The target is a bacterial protein-tyrosine-phosphatase.

Target sequence: MNLLFVCSKNRQRSPTAAHVVANDPEFADAGYEALSAGLNADSDTPLTPDLIRWADVVLVMEPGQRTRLSRRFRAHLRGKRVVCLSVPDRFEVLDPELIELLRRRLRQHLR

Starting binder sequence: QKLTKEERKRYAKEFRELQKELAAVVQKGTEAAFEEFLKELQERRKKGKIHKIDFRFAERQYQQRYQLWKRRQ

A model of the two together, with the target as the first chain:
């Protein structure tokens, strides 16, 4: 199952989520793969239609990102499951509190 | 796992650098760039110059990104 994590710049929340999926046995051993991307044009890894096609589930961090995603990629998201994890923008990358929160939200949404 | 604040900062810096390197490889978009990235990543692991959790992340990212790139060729 392919998980695409999306936030604005792909610097902290979305890369940490992909790192969790790769390394936490609960997800890594359950057949999940993860990539991350940014909605902003200045992102190192901007979101593309190819990434959306690759994804089985698209996961955003905030409701505003879901709105931006839907407006820009409406056709590509048809039939795609889109989930908002509700993870605020106040963490450094790989922050242990961010990791714990992401694990909890992933369990809630991927059951 | 028990990481001090300083250890966490080191691994976060390493992680950020790997993301930038992989992004640069994807942007360059050549078979040689992908091959060189994987070869260098494996060398760093053998020499103990990358932590195992960051290596596992980078290797999985590489595999998925390379597959996507190959399909577009």
């Amino acid at each position: 199952m392919n998980l695409l994590f999306v936030c604005s710049k792909n610097r902290q929340r979305s890369p940490t989520a992909a790192h969790v999926v790769a390394n936490d046995p609960e997800f890594a051993d359950a057949g999940y793969e993860a990539l991350s991307a940014g909605l902003n044009a200045d992102s190192d890894t901007p979101l593309t239609p190819d990434l959306i096609r690759w994804a089985d589930v698209v996961l955003v961090m905030e409701p505003g990102q879901r709105t931006r995603l839907s407006r820009r990629f409406r056709a590509h998201l048809r039939g795609k499951r889109v989930v908002c994890l509700s993870v605020p923008d106040r963490f450094e990358v790989l922050d242990p509190e961010l990791i714990e929160l992401l694990r909890r939200r992933l369990r809630q949404h991927l059951r | 796992q028990k990481l001090t604040k300083e250890e966490r900062k080191r691994y976060a810096k390493e992680f950020r650098e790997l993301q930038k390197e992989l992004a640069a490889v994807v942007q360059k978009g050549t078979e040689a760039a992908f091959e060189e990235f994987l070869k260098e990543l494996q060398e760093r692991r053998k020499k103990g110059k990358i932590h195992k959790i960051d290596f596992r992340f980078a290797e999985r990212q590489y595999q998925q990104r390379y597959q996507l790139w190959k399909r577009r060729q």

All structures and effects on binding described here come from computation, not experiment.

## Round 1

The Phe15Tyr + Ala23Asn mutation is predicted to compromise affinity for the target. In helix 1, the binder's Phe15 rests against target Pro15, His19, Val93 and Leu94. Tyrosine keeps only Pro15 and hydrogen-bonds to target Ser36, suggesting that its hydroxyl draws the ring out of a largely nonpolar site. The new Asn23 only grazes target Asp44, where alanine sat closely. Binder Arg8 and Tyr11 gain contacts, but Ile53 and Asp54 lose their hydrogen bonds to the target. Neither substitution can be blamed alone, and the starting design remains the incumbent.

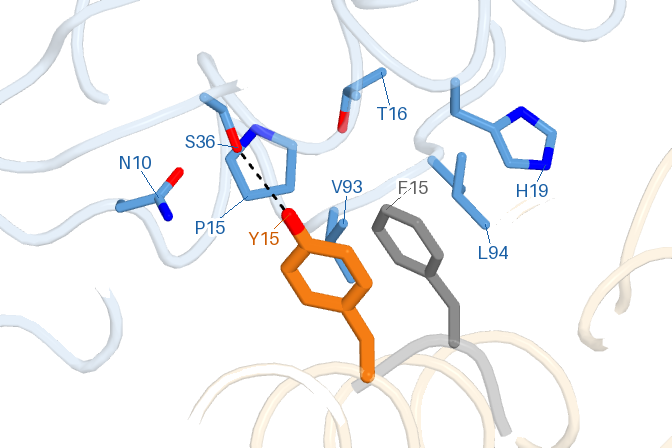
Phe15Tyr near target Pro15, His19, Ser36, Val93 and Leu94, with the old side chain gray, the new one orange and target residues blue. Dashes in these pictures mark polar contacts in a single prediction; the text follows the consensus of the predictions, so the two can differ.

## Round 2

Once Ala32Glu is introduced, the modelled interaction with the target persists essentially unaltered. This helix 2 position makes no steady target contact with either side chain, which probably explains why the added charge matters little. The incumbent stays.

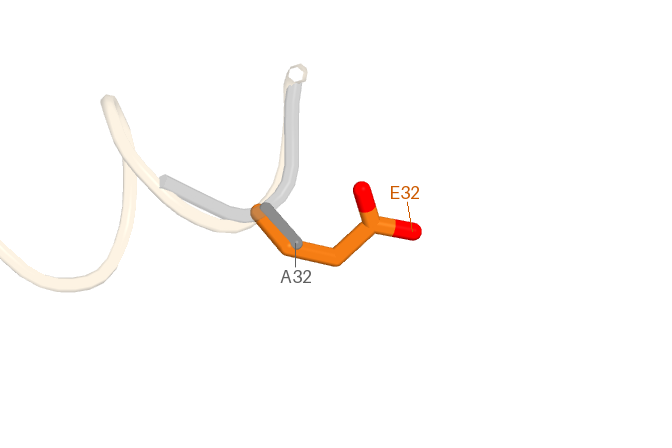
Ala32Glu, with no target residue close enough to be drawn.

## Round 3

For Asp54Asn, the predicted binding outlook is positive. Aspartate and asparagine at this helix 3 position both hydrogen-bond to target His19, so the contacts do not explain the gain. A neutral amide may be less costly to shield from water than a carboxylate. Asn54 is carried forward.

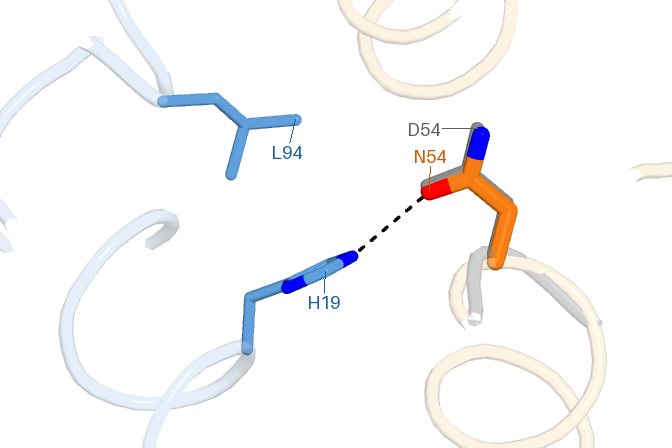
Asp54Asn beside target His19 and Leu94.

## Round 4

The Gln19Glu + Ala23Pro variant is expected to bind worse. Glu19 retains glutamine's contact with target Pro15, but Pro23 only brushes target Asp44 and Thr45, and binder Gln27 loses its hydrogen bond to the Asp44 backbone. Proline may distort helix 1, or the new charge may be unwelcome against a nonpolar ring. The pair is discarded.

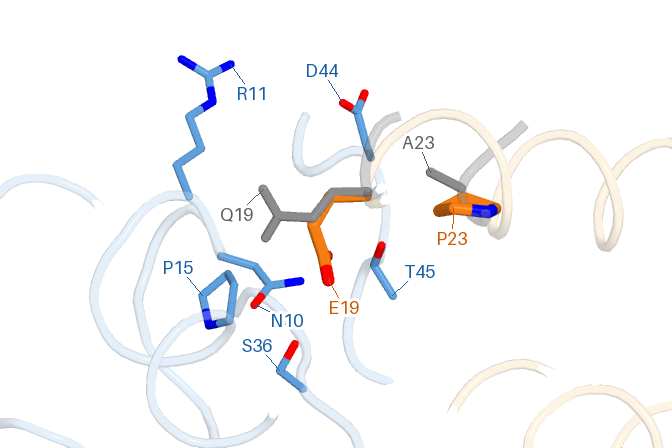
Gln19Glu + Ala23Pro near target Pro15, Asp44 and Thr45.

## Round 5

The Arg65Ser mutation severely compromises computed affinity. From helix 3, Arg65 lies along target Leu35 and hydrogen-bonds to the backbone of target Ser36. Serine loses that bond and scarcely reaches Leu35, while the bond from binder Gln27 to target Asp44 also disappears. The site appears to need a long side chain ending in a hydrogen-bond donor. Arg65 is retained.

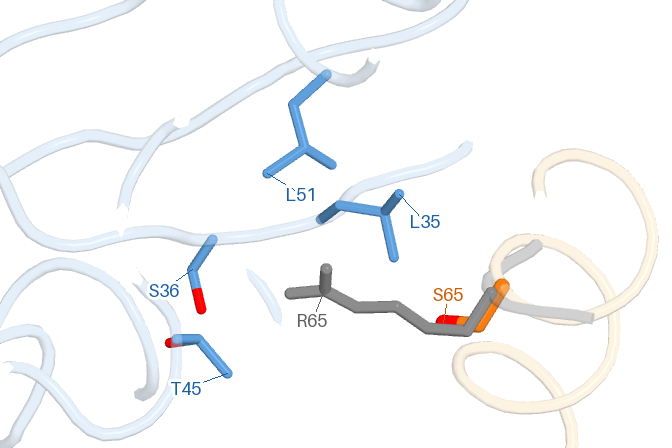
Arg65Ser facing target Leu35 and Ser36.

## Round 6

Once Gln19Asn + Phe57Trp is introduced, the predicted interaction strengthens. The shorter Asn19 keeps its contact with target Pro15 and adds a hydrogen bond to the backbone of target Asn10. In helix 3, Trp57 covers target Ala18 and His19 as phenylalanine did, but with a broader ring. Either substitution could account for the gain, and both enter the incumbent.

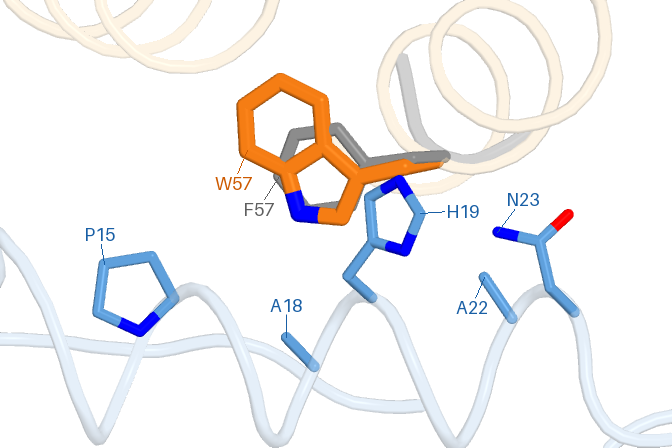
Phe57Trp against target Ala18 and His19.

## Round 7

For Trp57Leu, the predicted binding outlook is strongly negative. Leucine still meets target Ala18 and His19 and adds Ala22, so its own contacts explain little. Helix 1, however, rearranges. Binder Phe15 loses target His19 and Leu94, Arg16 trades target Val93 for Arg11, and Tyr11 and Ala12 pick up target Leu94 and Val93, respectively. The disturbance around Phe15 may underlie the loss. Trp57 stays.

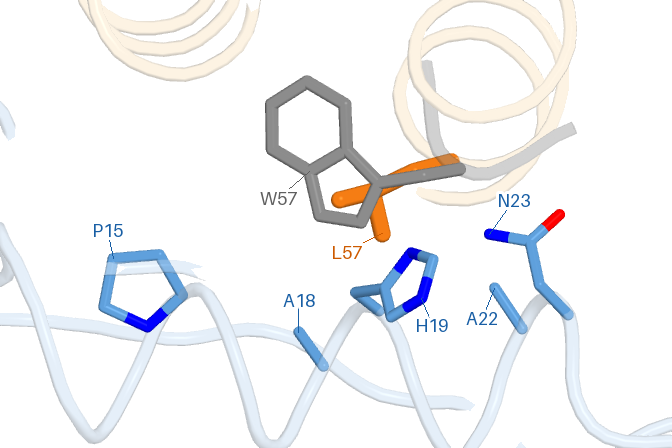
Trp57Leu near target Ala18, His19 and Ala22.

## Round 8

The Ala12Leu variant is modelled to bind worse. Alanine in helix 1 just skims target Val93 and Leu94, whereas leucine presses against both, and binder Tyr11 also gains Leu94. These added nonpolar contacts do not explain the decline, although the larger side chain may crowd the target loop. The incumbent keeps Ala12.

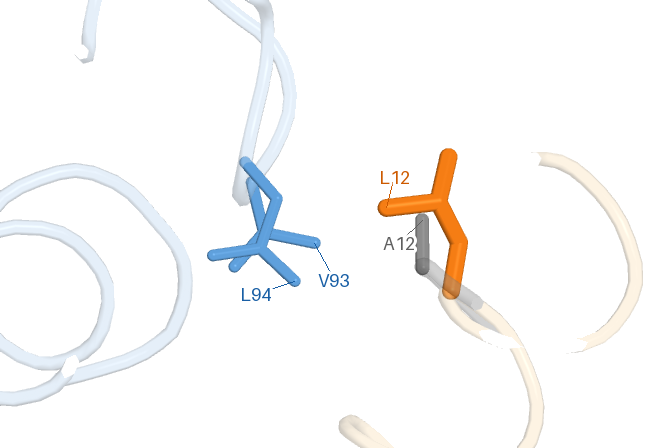
Ala12Leu beside target Val93 and Leu94.

## Round 9

The Trp57Thr + Leu68Val mutation is predicted to spare affinity. Thr57 gives up target Ala18, but touches His19 and Ala22 and hydrogen-bonds to His19 and Asn23. In helix 3, Val68 preserves leucine's contact with target Trp54 and adds Asp50. Binder Gln61 gains target Leu35, while Asn19 loses its target contacts and Asn54 its bond to His19. Threonine's polar bonds, which leucine could not offer at position 57, may offset the missing ring, though Val68 could also contribute. Neither substitution is adopted.

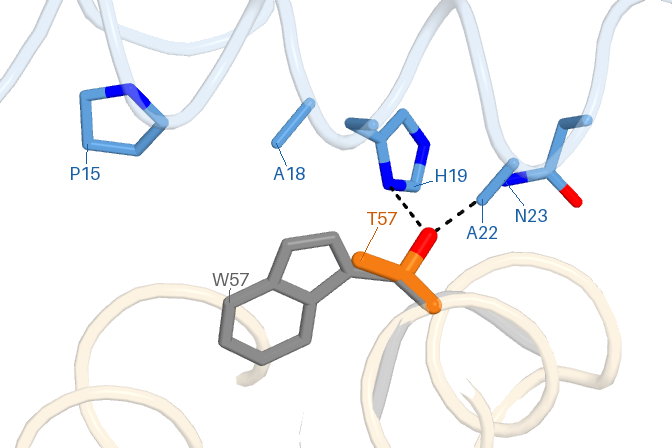
Trp57Thr near target His19, Ala22 and Asn23.

## Round 10

Once Gln64Glu is introduced, the computed interaction stays about the same. Like glutamine, glutamate at this helix 3 position contacts target Leu35 and Trp54 and hydrogen-bonds to the latter. It also brings a negative charge near target Glu33, apparently at little cost. Gln64 remains.

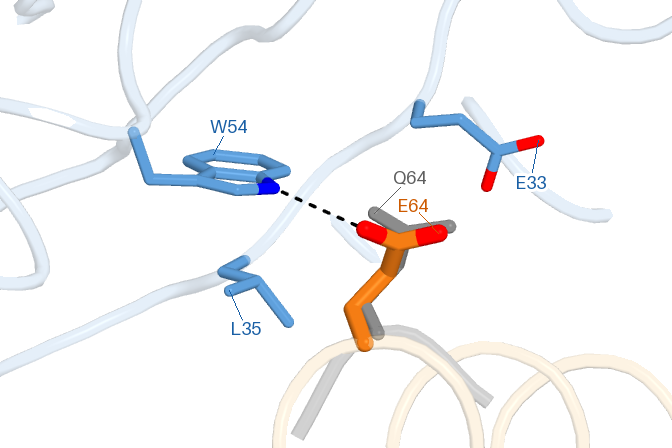
Gln64Glu among target Glu33, Leu35 and Trp54.

## Round 11

For Leu68Tyr, the predicted binding outlook is markedly negative. Leucine sits against target Trp54, whereas tyrosine leaves it for Asp50, and binder Gln27 again loses its bond to target Asp44. Since valine kept the Trp54 contact in the tolerated pair of round 9, a compact aliphatic group seems to fit here better than a large ring. Leu68 is retained.

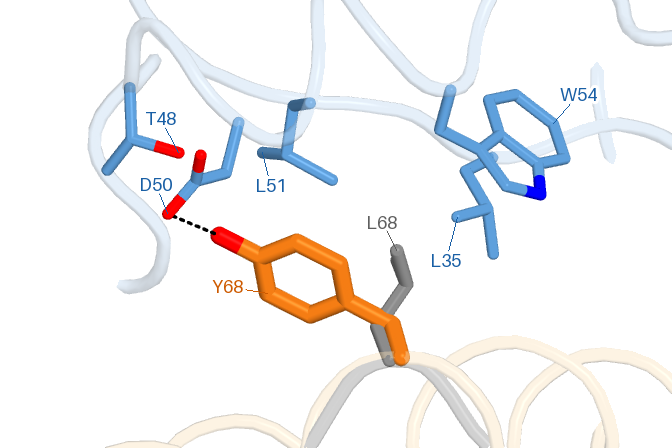
Leu68Tyr near target Asp50 and Trp54.

## Round 12

The Arg60Lys + Arg72Ser variant is expected to bind much as the incumbent does. Both positions lie in helix 3. Lys60 reproduces arginine's contact with target Ala22 and its salt bridge to Glu33. Ser72 forfeits the salt bridge to target Asp50, suggesting that this ion pair near the binder's C-terminus contributes little. The pair is not kept.

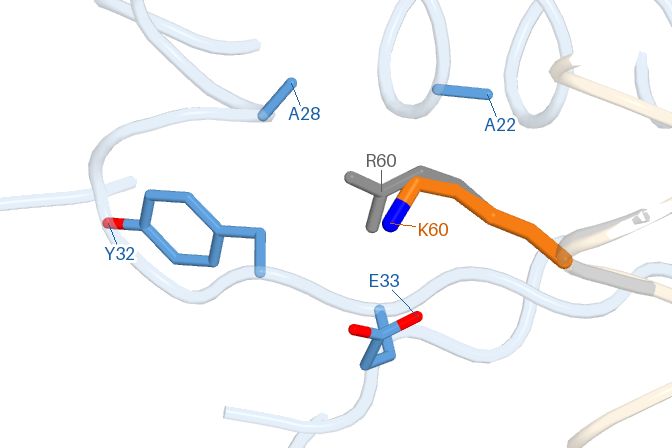
Arg60Lys near target Ala22 and Glu33.

## Round 13

The Arg72Glu mutation leaves predicted affinity about where it was. The charge reversal puts glutamate against the like-charged target Asp50, but creates a salt bridge to target Arg53. With both charges available on this patch, either sign can apparently find a partner. The incumbent is unchanged.

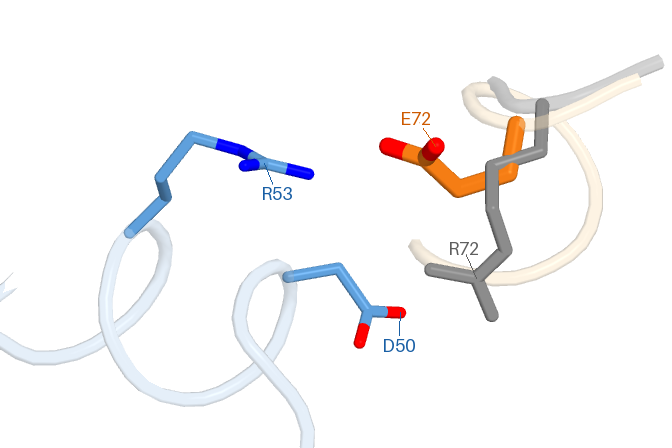
Arg72Glu beside target Asp50 and Arg53.

## Round 14

Once Arg56Tyr is introduced, the modelled interaction holds roughly steady. Tyrosine maintains this helix 3 position's contact with target Asn23 but lacks arginine's hydrogen bond to the backbone of target Ala22. That bond therefore seems dispensable. Arg56 stays in place.

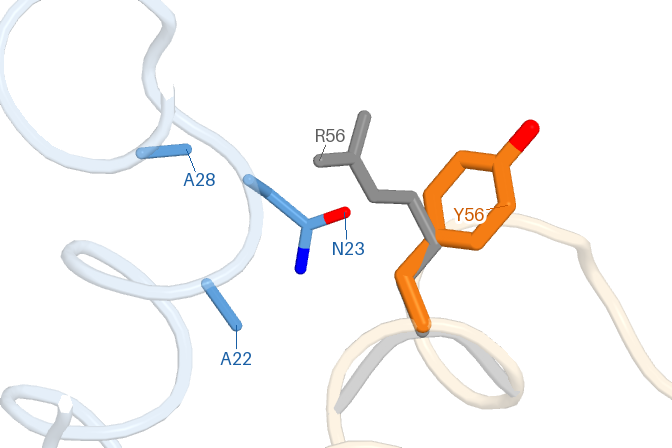
Arg56Tyr near target Ala22 and Asn23.

## Round 15

For Ile53Gly, the predicted binding outlook is positive. Glycine in helix 3 sheds isoleucine's side-chain contacts with target His19 and Asn23, yet keeps the backbone hydrogen bond to Asn23. Binder Tyr11 now lies against target His19 and Leu94 and hydrogen-bonds to His19. Removing the branched side chain may let the binder settle more comfortably around this histidine. Gly53 is carried forward.

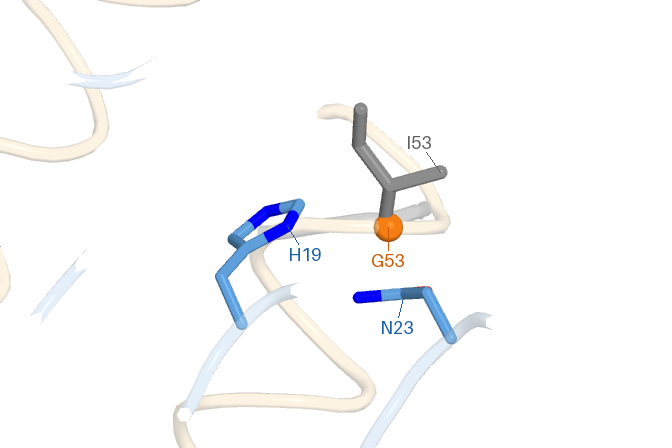
Ile53Gly beside target His19 and Asn23.

## Round 16

The Gln64Leu variant is computed to bind about as well as the incumbent. Leucine loses the hydrogen bond to target Trp54 and the contact with Glu33, but still meets Leu35 and Trp54. Glutamine, glutamate and leucine all cover these nonpolar residues, which may matter more than the polar bond. Gln64 is kept.

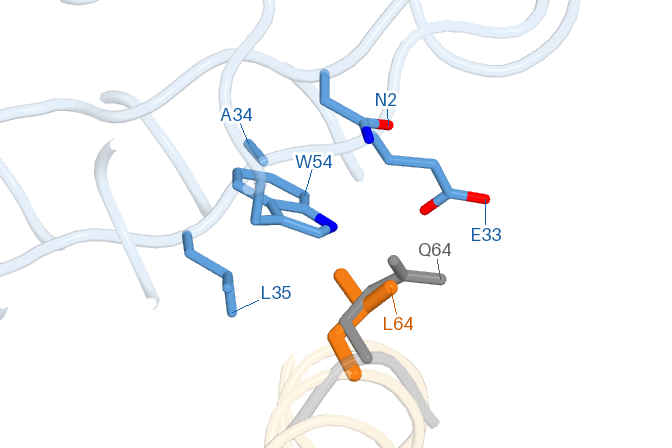
Gln64Leu against target Leu35 and Trp54.

## Round 17

The Tyr11Asn mutation is predicted to spare affinity. Asparagine in helix 1 loses tyrosine's hold on target His19 and only grazes Leu94, while the backbone of binder Gly53 gains a hydrogen bond to His19. That bond may compensate, or the Tyr11 contacts may not have been the main source of the gain in round 15. The incumbent stands.

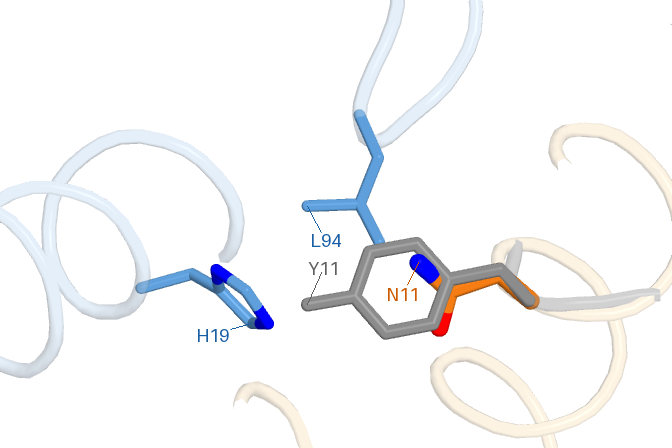
Tyr11Asn near target His19 and Leu94.

## Final design

The best design carries Gln19Asn + Ile53Gly + Asp54Asn + Phe57Trp. It is predicted to bind far better than the starting design, and its interface is modelled with confidence.

Final binder sequence: QKLTKEERKRYAKEFRELNKELAAVVQKGTEAAFEEFLKELQERRKKGKIHKGNFRWAERQYQQRYQLWKRRQ

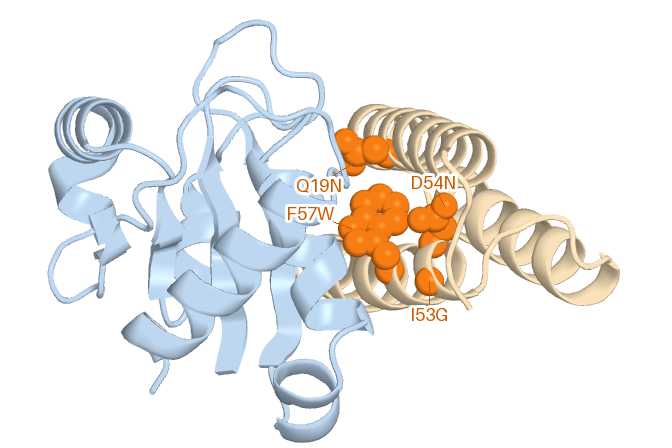
The whole final complex, with the target pale blue, the binder pale orange and side chains that differ from the start as orange spheres.

## What the predictions favor

Around target His19, the predictions favor glycine at binder position 53, a neutral amide at 54 and tryptophan at 57. Leucine at 57 is strongly disfavored, although threonine is tolerated alongside Val68. In helix 1, they favor a nonpolar Phe15 against target Pro15, His19, Val93 and Leu94, small residues at 12 and 23, and Asn19 reaching the target Asn10 backbone. The evidence for positions 15, 19 and 23 comes only from paired substitutions.

Farther along helix 3, the modelled interface depends on the long Arg65 reaching target Leu35 and Ser36, and on a compact aliphatic residue at 68 against target Trp54. Binder positions 11, 32, 56, 64 and 72 accept quite different side chains, while position 60 has been tried only with a positive charge facing target Glu33.

The predictions argue against shortening Arg65 to serine, placing tyrosine at 68 or enlarging Ala12 to leucine, and, less certainly, against tyrosine at 15, glutamate at 19, and asparagine or proline at 23.